# Substitutions in a minibinder against phosphinothricin acetyltransferase

The target is a bacterial phosphinothricin acetyltransferase: MTPFVLETPRLIIRPFAPDDLPAIHRILDLTLGDGSKITNEAALNERRSWLEWSRLSAEWLPKMFQPPYGDRAVVLKHTSQVIGAVGLVPCFDVFEQIPGLSRGGSPSGYRVAELGLFWAIDPEQQRQGYATEAAQALIDFAFQHLRVKRLIATTEYDNLASIGVMRKLGMRLEQNPFSEPSWLQVVGILEHP

The starting binder has 63 residues: MRRRDFPTDPEALLEEMKEAIEEYRRDGADDPDFKRALRDFGRYIRALALTNSDFRRKFYRFI

Computed backbone of the complex, before any changes:
């Protein structure tokens, strides 16, 4: 099986290539950041390993009979620039704290597996609908070709840009009624029609 | 490749994947023992992705 490549009106979504390192490091580590306290050199080294994993796993997870987890490059067609990433994320955590993810609708402490979405677009390219366009293409692939039943996304309460994208994708948004774990705040839920 | 001794360290796992790919290219895909080992490796990777936060933090951004 070959890795998937997706096309939208303005974007190509493809496996990362080695030459993507400077662009994706700048976008994810330098421009957006994640609050880590490591040096820029350490962040680049970690990104290099991440890129190699992302590149190899895109080709080889299907040959290993595994879901095509991992991030893909979001490429703007008219400039050929990598402007971000989207991906399918394996998730396993206390998602039943979220009523919409709990059987019966009542929060629980059970840990469950979910299939997550990730997106990140270079801030210099934001507010042009690229995150929504890229994520929608991956959603359509996941529902139509992978036949998944549900997708989730998570973000922080103050990440209004990502919350906006979740709404444009038609996700049902829920806030975690619990304060712990502190990272599980806003959850977007999208069920297969 | 060794089916039962897969590492948990993310960098070591990346090197194990590179070695598996080199074996595939050198020795061919049709060896039944290699195909089975490759499936076991894939199952291990999935299990690790679901249960090991260091592996997820390193290779699968989630929050």
């Amino acid at each position: 099986m070959t890795p998937f490549v997706l096309e939208t009106p303005r974007l190509i979504i493809r496996p990362f290539a080695p030459d993507d390192l400077p662009a994706i490091h700048r976008i994810l580590d330098l421009t957006l950041g994640d609050g880590s306290k490591i040096t820029n050199e350490a962040a680049l080294n970690e990104r290099r390993s991440w890129l190699e994993w992302s590149r190899l796993s895109a080709e080889w997870l299907p040959k290993m009979f595994q879901p095509p987890y991992g991030d893909r490059a979001v490429v703007l067609k008219h400039t050929s620039q990598v402007i971000g990433a989207v991906g399918l994320v394996p998730c396993f955590d206390v998602f039943e704290q979220i009523p919409g993810l709990s059987r019966g609708g009542s929060p629980s402490g059970y840990r469950v597996a979910e299939l997550g979405l990730f997106w990140a677009i270079d801030p210099e390219q934001q507010r042009q609908g690229y995150a929504t366009e890229a994520a929608q293409a991956l959603i359509d692939f996941a529902f139509q070709h992978l036949r998944v039943k549900r997708l989730i996304a998570t973000t922080e309460y103050d990440n209004l840009a990502s919350i906006g994208v979740m709404r444009k994708l038609g996700m049902r948004l829920e806030q975690n009624p619990f304060s712990e774990p502190s990272w599980l705040q806003v959850v977007g839920i999208l069920e297969h029609p | 490749m060794r089916r039962r001794d897969f590492p948990t360290d993310p960098e070591a796992l990346l090197e194990e994947m590179k070695e598996a790919i080199e074996e595939y290219r050198r020795d061919g895909a049709d060896d039944p023992d290699f195909k089975r080992a490759l499936r076991d490796f894939g199952r291990y990777i999935r299990a690790l992705a679901l249960t090991n936060s260091d592996f997820r933090r390193k290779f699968y951004r989630f929050i």

The site centres on a helical stretch of the target displaying W50, W53, L56, W60 and M64, next to a loop running through F65 to G70 and a strand carrying V89 to F92. The binder meets this largely hydrophobic surface with three helices and a short C-terminal tail.

Nothing here is measured experimentally; structures and binding effects alike are computational predictions. Each round makes substitutions in the parent, the best binder so far, and is judged against it.

## Round 1: R43A, F59L and F62P

The predicted binding call for R43A, F59L and F62P together is a loss. In the parent, R43 on helix 2 only grazes target Q66, F59 on helix 3 lies against target W50 and W53, and F62 in the tail covers target V89, C91 and T154. The variant cannot be placed reliably. Removing two aromatic rings may be the cost, but the three effects are inseparable, and the parent stays.

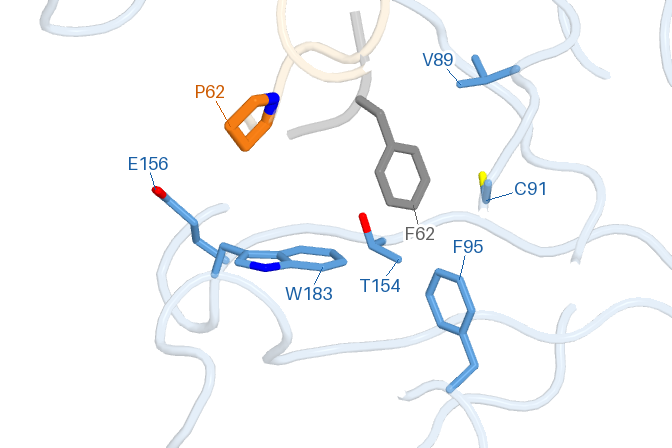
F62P overlaid on the parent's pose near target V89, C91 and T154, with the old side chain gray, the new one orange and target residues blue. Each close-up shows one of several predicted models, with close polar atoms joined by dashes; the text goes by what most predictions agree on, which may be fewer bonds.

## Round 2: M17Y, K58M and F59H

M17Y, K58M and F59H in the binder greatly weaken predicted binding. M17 reaches from helix 1 to target W53, L56, S57 and M64, while K58 on helix 3 skims target E46, S49 and W50. No dependable pose emerges. Tyrosine may be too bulky to replace flexible methionine, and histidine too polar for the target tryptophans beside binder position 59. None is kept.

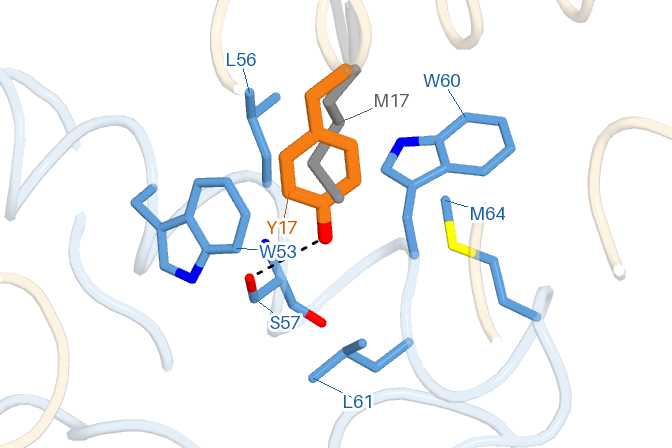
M17Y among target W53, L56, S57 and M64.

## Round 3: L14F, R46E and Y60I

Combining L14F, R46E and Y60I is a large loss for modelled binding, so the parent stands. L14 on helix 1 rests against target S49, E52 and W53, and R46 on helix 2 hydrogen-bonds to target Q66. Y60 on helix 3 hydrogen-bonds to target W53 and contacts target Y69, G70 and P90. Isoleucine cannot supply that side-chain hydrogen bond, but with the pose uncertain, any of the three could be responsible.

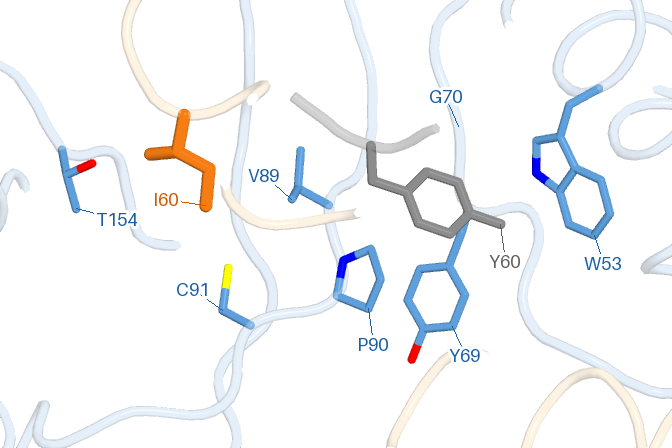
Y60I overlaid on the parent's pose, with target W53, Y69, G70 and P90.

## Round 4: R25H

The R25H form of the binder is predicted to grip the target more tightly. This helix 1 position sits at the rim, where arginine brushes target E59 and histidine instead brushes target W60. Such marginal contacts do not explain the gain. R25H is carried forward into the new parent.

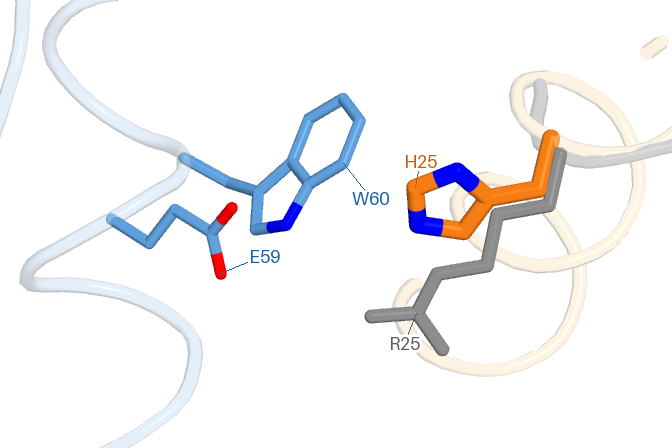
R25H beside target E59 and W60.

## Round 5: F62P

F62P alone appears to have essentially no effect on computed binding. In this parent, F62 lies against target V89, C91, F95 and W183. Proline finds no persistent contact, and the hydrogen bond from binder Y60 to target W53 also disappears. The tail's ring therefore seems to contribute less than its contacts suggest. The parent is retained.

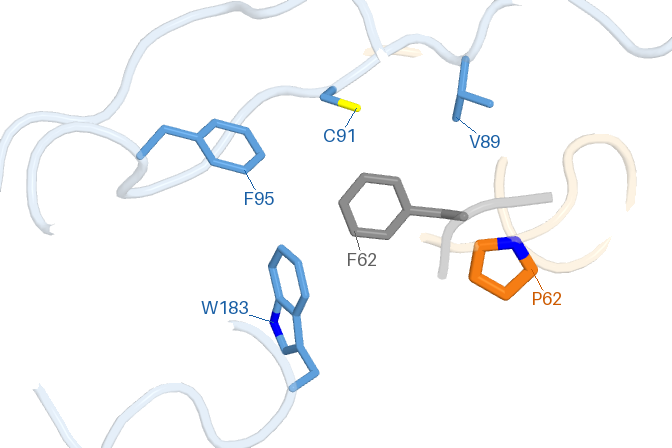
F62P with target V89, C91, F95 and W183.

## Round 6: R56Y

For R56Y, the computed binding call is a large loss. R56 on helix 3 only just reaches target P90 and F92, yet the tyrosine variant has no trustworthy placement. A rigid ring may fit poorly where a flexible, charged chain can turn toward solvent, though the contacts do not settle this. Arginine stays.

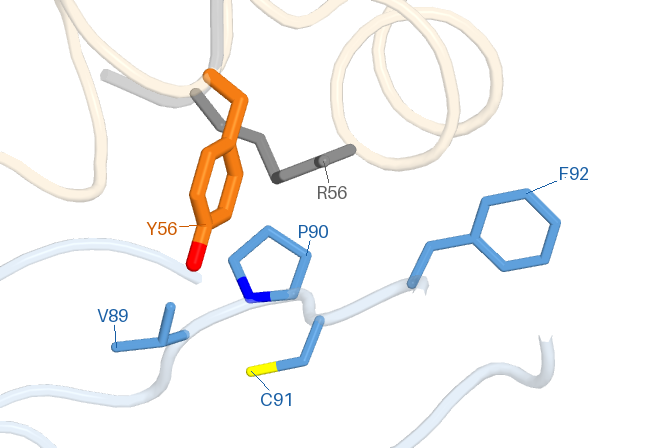
R56Y near target P90 and F92.

## Round 7: L38A

L38A sharply weakens the binder's predicted hold on the target. L38 on helix 2 leans against target M64, and the alanine variant cannot be positioned with confidence. Shortening the side chain probably removes hydrophobic cover from that methionine, and may also loosen the binder's own core. Leucine stays.

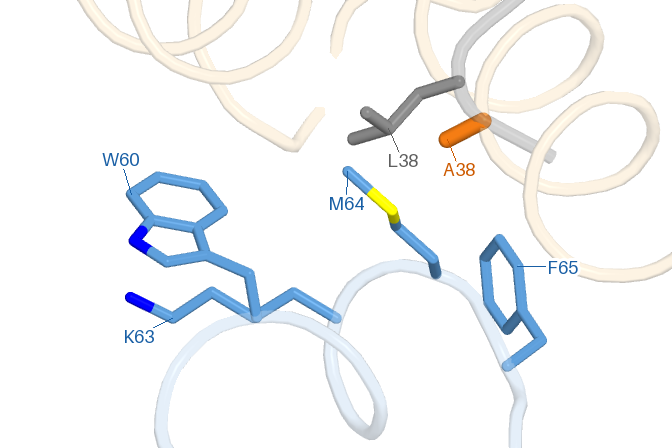
L38A near target W60, M64 and F65.

## Round 8: L50P

L50P is a large loss for predicted binding and is dropped. L50, late in helix 2, contacts target P90 and F92; with proline there, the pose is unresolved. Proline has less hydrophobic reach and lacks the amide hydrogen a helix uses, so both lost contact and a distorted backbone are plausible causes.

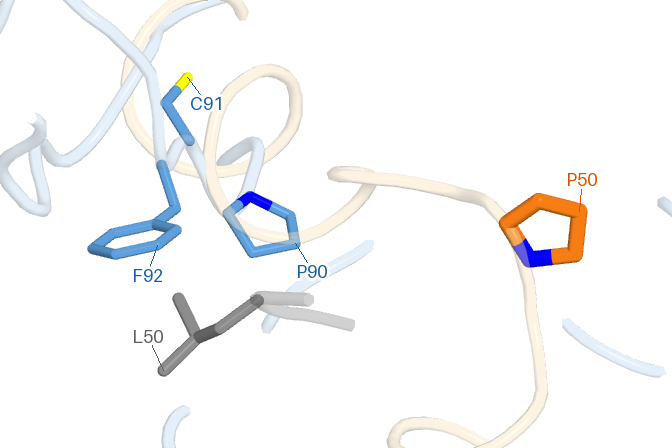
L50P overlaid on the parent's pose, beside target P90, C91 and F92.

## Round 9: F62W

The F62W form is expected to grip the target about as tightly as the parent. Tryptophan in the tail keeps target V89 and C91 but gives up target F95 and W183. Elsewhere, binder R46 picks up target P67 and binder R56 picks up target P90. Since proline is also tolerated, ring size here seems to matter little. The parent is unchanged.

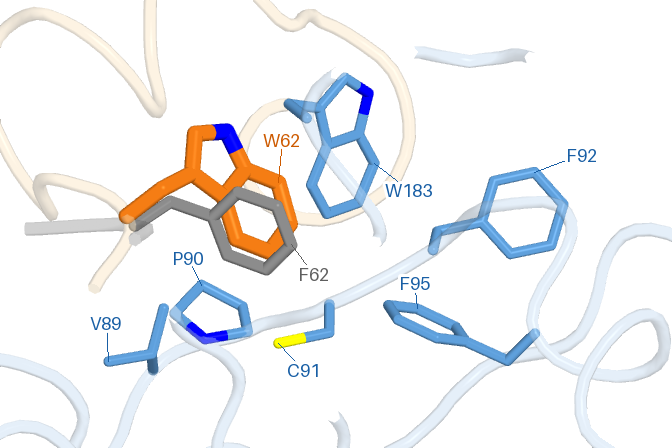
F62W with target V89, C91, F95 and W183.

## Round 10: M17L, F62P and I63F

M17L, F62P and I63F together appear to improve modelled binding greatly. On helix 1, M17 spans target W53, L56, S57 and M64, whereas leucine concentrates on target W53. P62 again surrenders the phenylalanine's contacts. I63 touches target F118 and T155, with a backbone hydrogen bond to target T154; F63 lies against target W183 instead. Binder R46 gains target P67, and binder R61 gains target V89.

F62P is neutral alone, which points to the other substitutions or to the combination. Leucine may offer the target's indole a less flexible partner, or the tail may settle better, but neither effect is isolated. All three enter the parent.

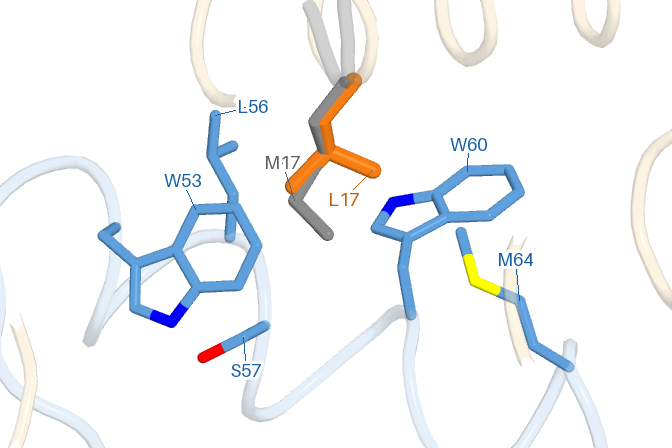
M17L among target W53, L56, S57 and M64.

## Round 11: F59N

The predicted call for F59N is a large loss of binding. F59 sits against target S49, W50 and W53 and makes a backbone hydrogen bond to target W50. Asparagine yields no reliable complex and is discarded. A small polar amide is probably a poor partner for these tryptophans, consistent with the losses in rounds 1 and 2, which also replace this phenylalanine.

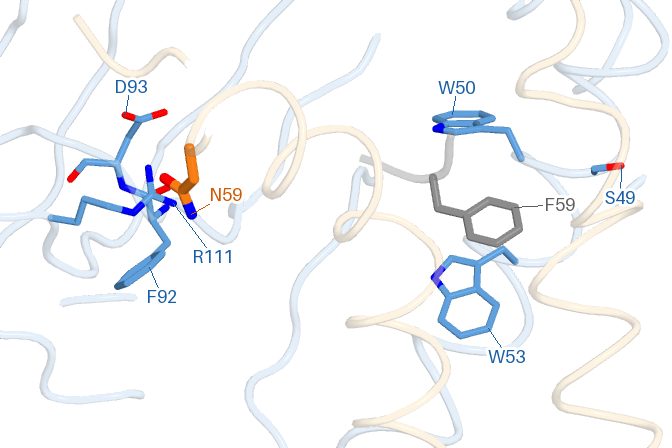
F59N overlaid on the parent's pose, with target S49, W50 and W53.

## Round 12: A49T

A49T leaves predicted binding much as it is. A49 on helix 2 touches target P90; threonine keeps that and extends to target Y69, while binder L50 loses target P90. There seems to be room for a slightly larger residue, with the new contact perhaps offset by the lost one. Alanine stays.

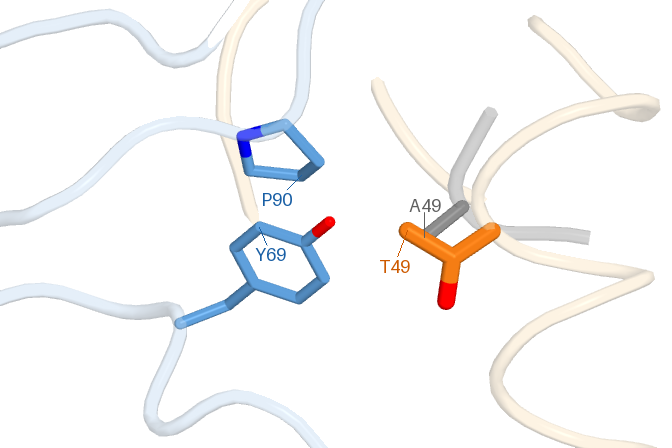
A49T beside target Y69 and P90.

## Round 13: F41L, R43A and I45V

The set F41L, R43A and I45V is a loss for computed binding. All three shrink helix 2 side chains. L41 still meets target M64 and A43 still grazes target Q66, but V45 keeps only target W53, losing target M64. Binder L13 also leaves target W53, and binder R61 leaves target V89. Thinner hydrophobic packing overall may be the cause. The parent stands.

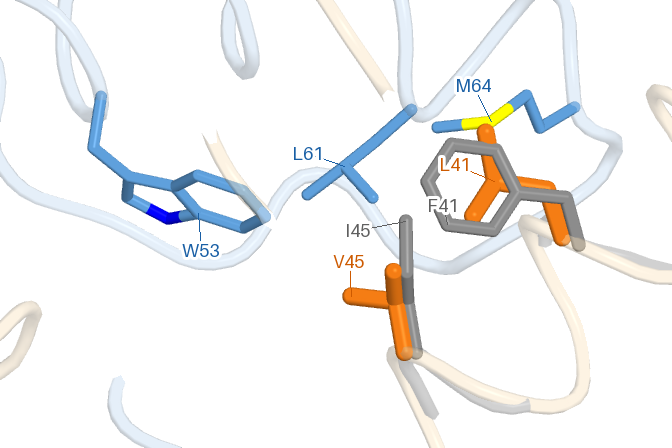
I45V and F41L with target W53, L61 and M64.

## Round 14: L13V

The L13V form is modelled as gripping the target more tightly. Both leucine and valine contact target W53 from helix 1, so the visible differences lie elsewhere. Binder K58 forms a salt bridge with target E46, and binder Y60 takes over target V89 from binder R61. Binder R56 also approaches the like-charged target R111. The smaller residue may let the binder reseat in a way that outweighs this repulsion. L13V joins the parent.

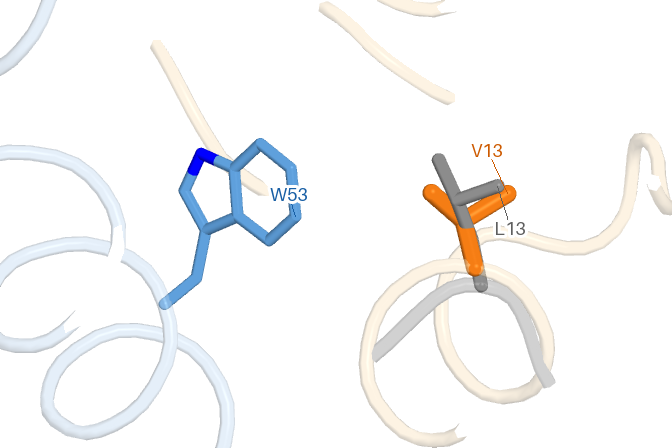
L13V against target W53.

## Round 15: I45V

I45V alone appears to make little difference to predicted binding. As before, valine keeps target W53 and loses target M64. That contact thus looks dispensable, suggesting that the round 13 loss involves F41L, R43A or the combination, although the parent has since changed. Isoleucine is retained.

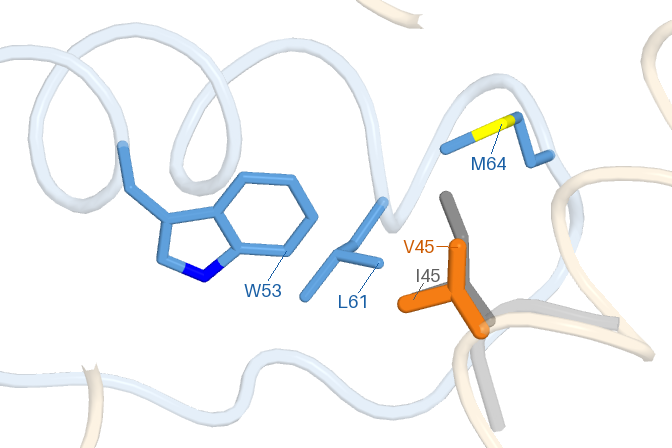
I45V with target W53, L61 and M64.

## Round 16: L17Y, Y24W and G42L

The modelled binding call for L17Y, Y24W and G42L is a large loss. From helix 1, L17 contacts target W53 and L56, and Y24 contacts target W60; G42 on helix 2 lies just within reach of target M64 and Q66. Every substitution adds bulk, and no credible pose results. Crowding is a reasonable guess, without a single identifiable culprit. None is kept.

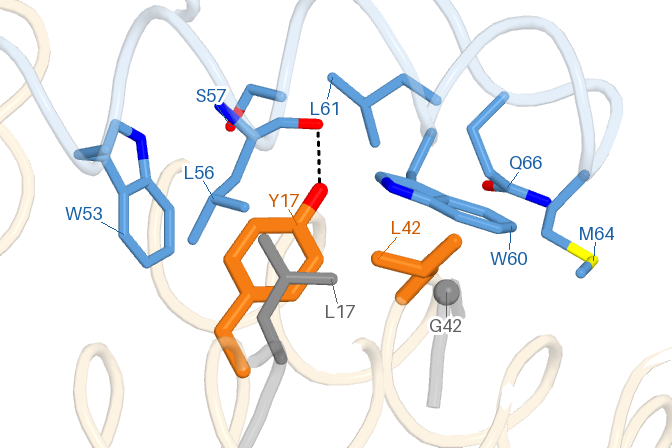
L17Y and G42L near target W53, L56, M64 and Q66.

## Round 17: L17F

L17F in the binder weakens computed binding. Phenylalanine keeps leucine's contacts with target W53 and L56 and adds target S57, W60 and M64. Binder L38 gains target W60, binder R61 replaces binder Y60 at target V89, and binder R56 moves away from target R111. Broader contact need not mean better fit: the ring may wedge the binder out of its preferred seating, in keeping with the losses of both variants carrying tyrosine here. Leucine stays.

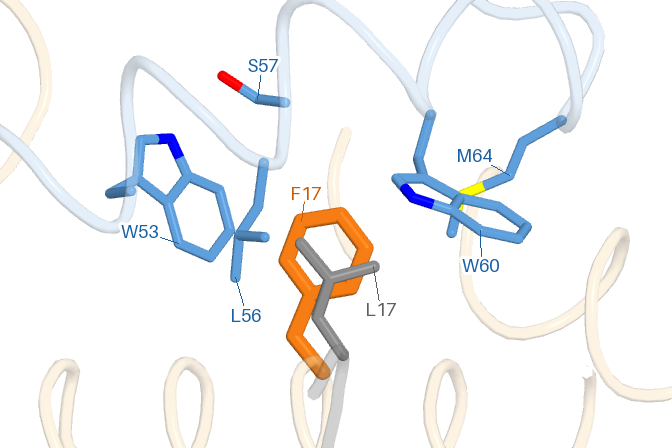
L17F among target W53, L56, S57, W60 and M64.

## The resulting binder: L13V, M17L, R25H, F62P and I63F

The best design comes from round 14 and is predicted to bind far better than the start: MRRRDFPTDPEAVLEELKEAIEEYHRDGADDPDFKRALRDFGRYIRALALTNSDFRRKFYRPF

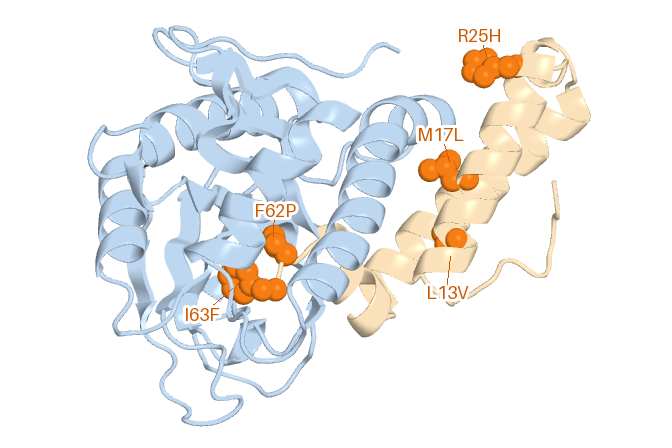
The final complex, with the target pale blue, the binder pale orange and side chains that differ from the start as orange spheres.

## What this target wants

The predictions favor a close hydrophobic collar around target W53, built from binder V13, L14, L17, I45, F55, F59 and Y60. Moderate aliphatic side chains suit binder positions 13 and 17, while position 59 does best with phenylalanine against target W50 and W53. Leucine is favored at binder position 38, beside target M64, and at 50, in helix 2. Binder I21 and Y24 extend the surface over target W60.

Polar contacts accompany this core: binder K18 and K58 pair with target E52 and E46, respectively, and binder Y60 hydrogen-bonds to target W53, though none is tested alone. At the binder's rim, histidine is preferred to arginine at 25, and arginine to tyrosine at 56. Its tail is more forgiving, accepting phenylalanine, tryptophan or proline at 62.

In the binder, the predictions argue against aromatic bulk at 17, a polar residue at 59, truncation at 38, proline at 50, and shrinking several helix 2 side chains at once.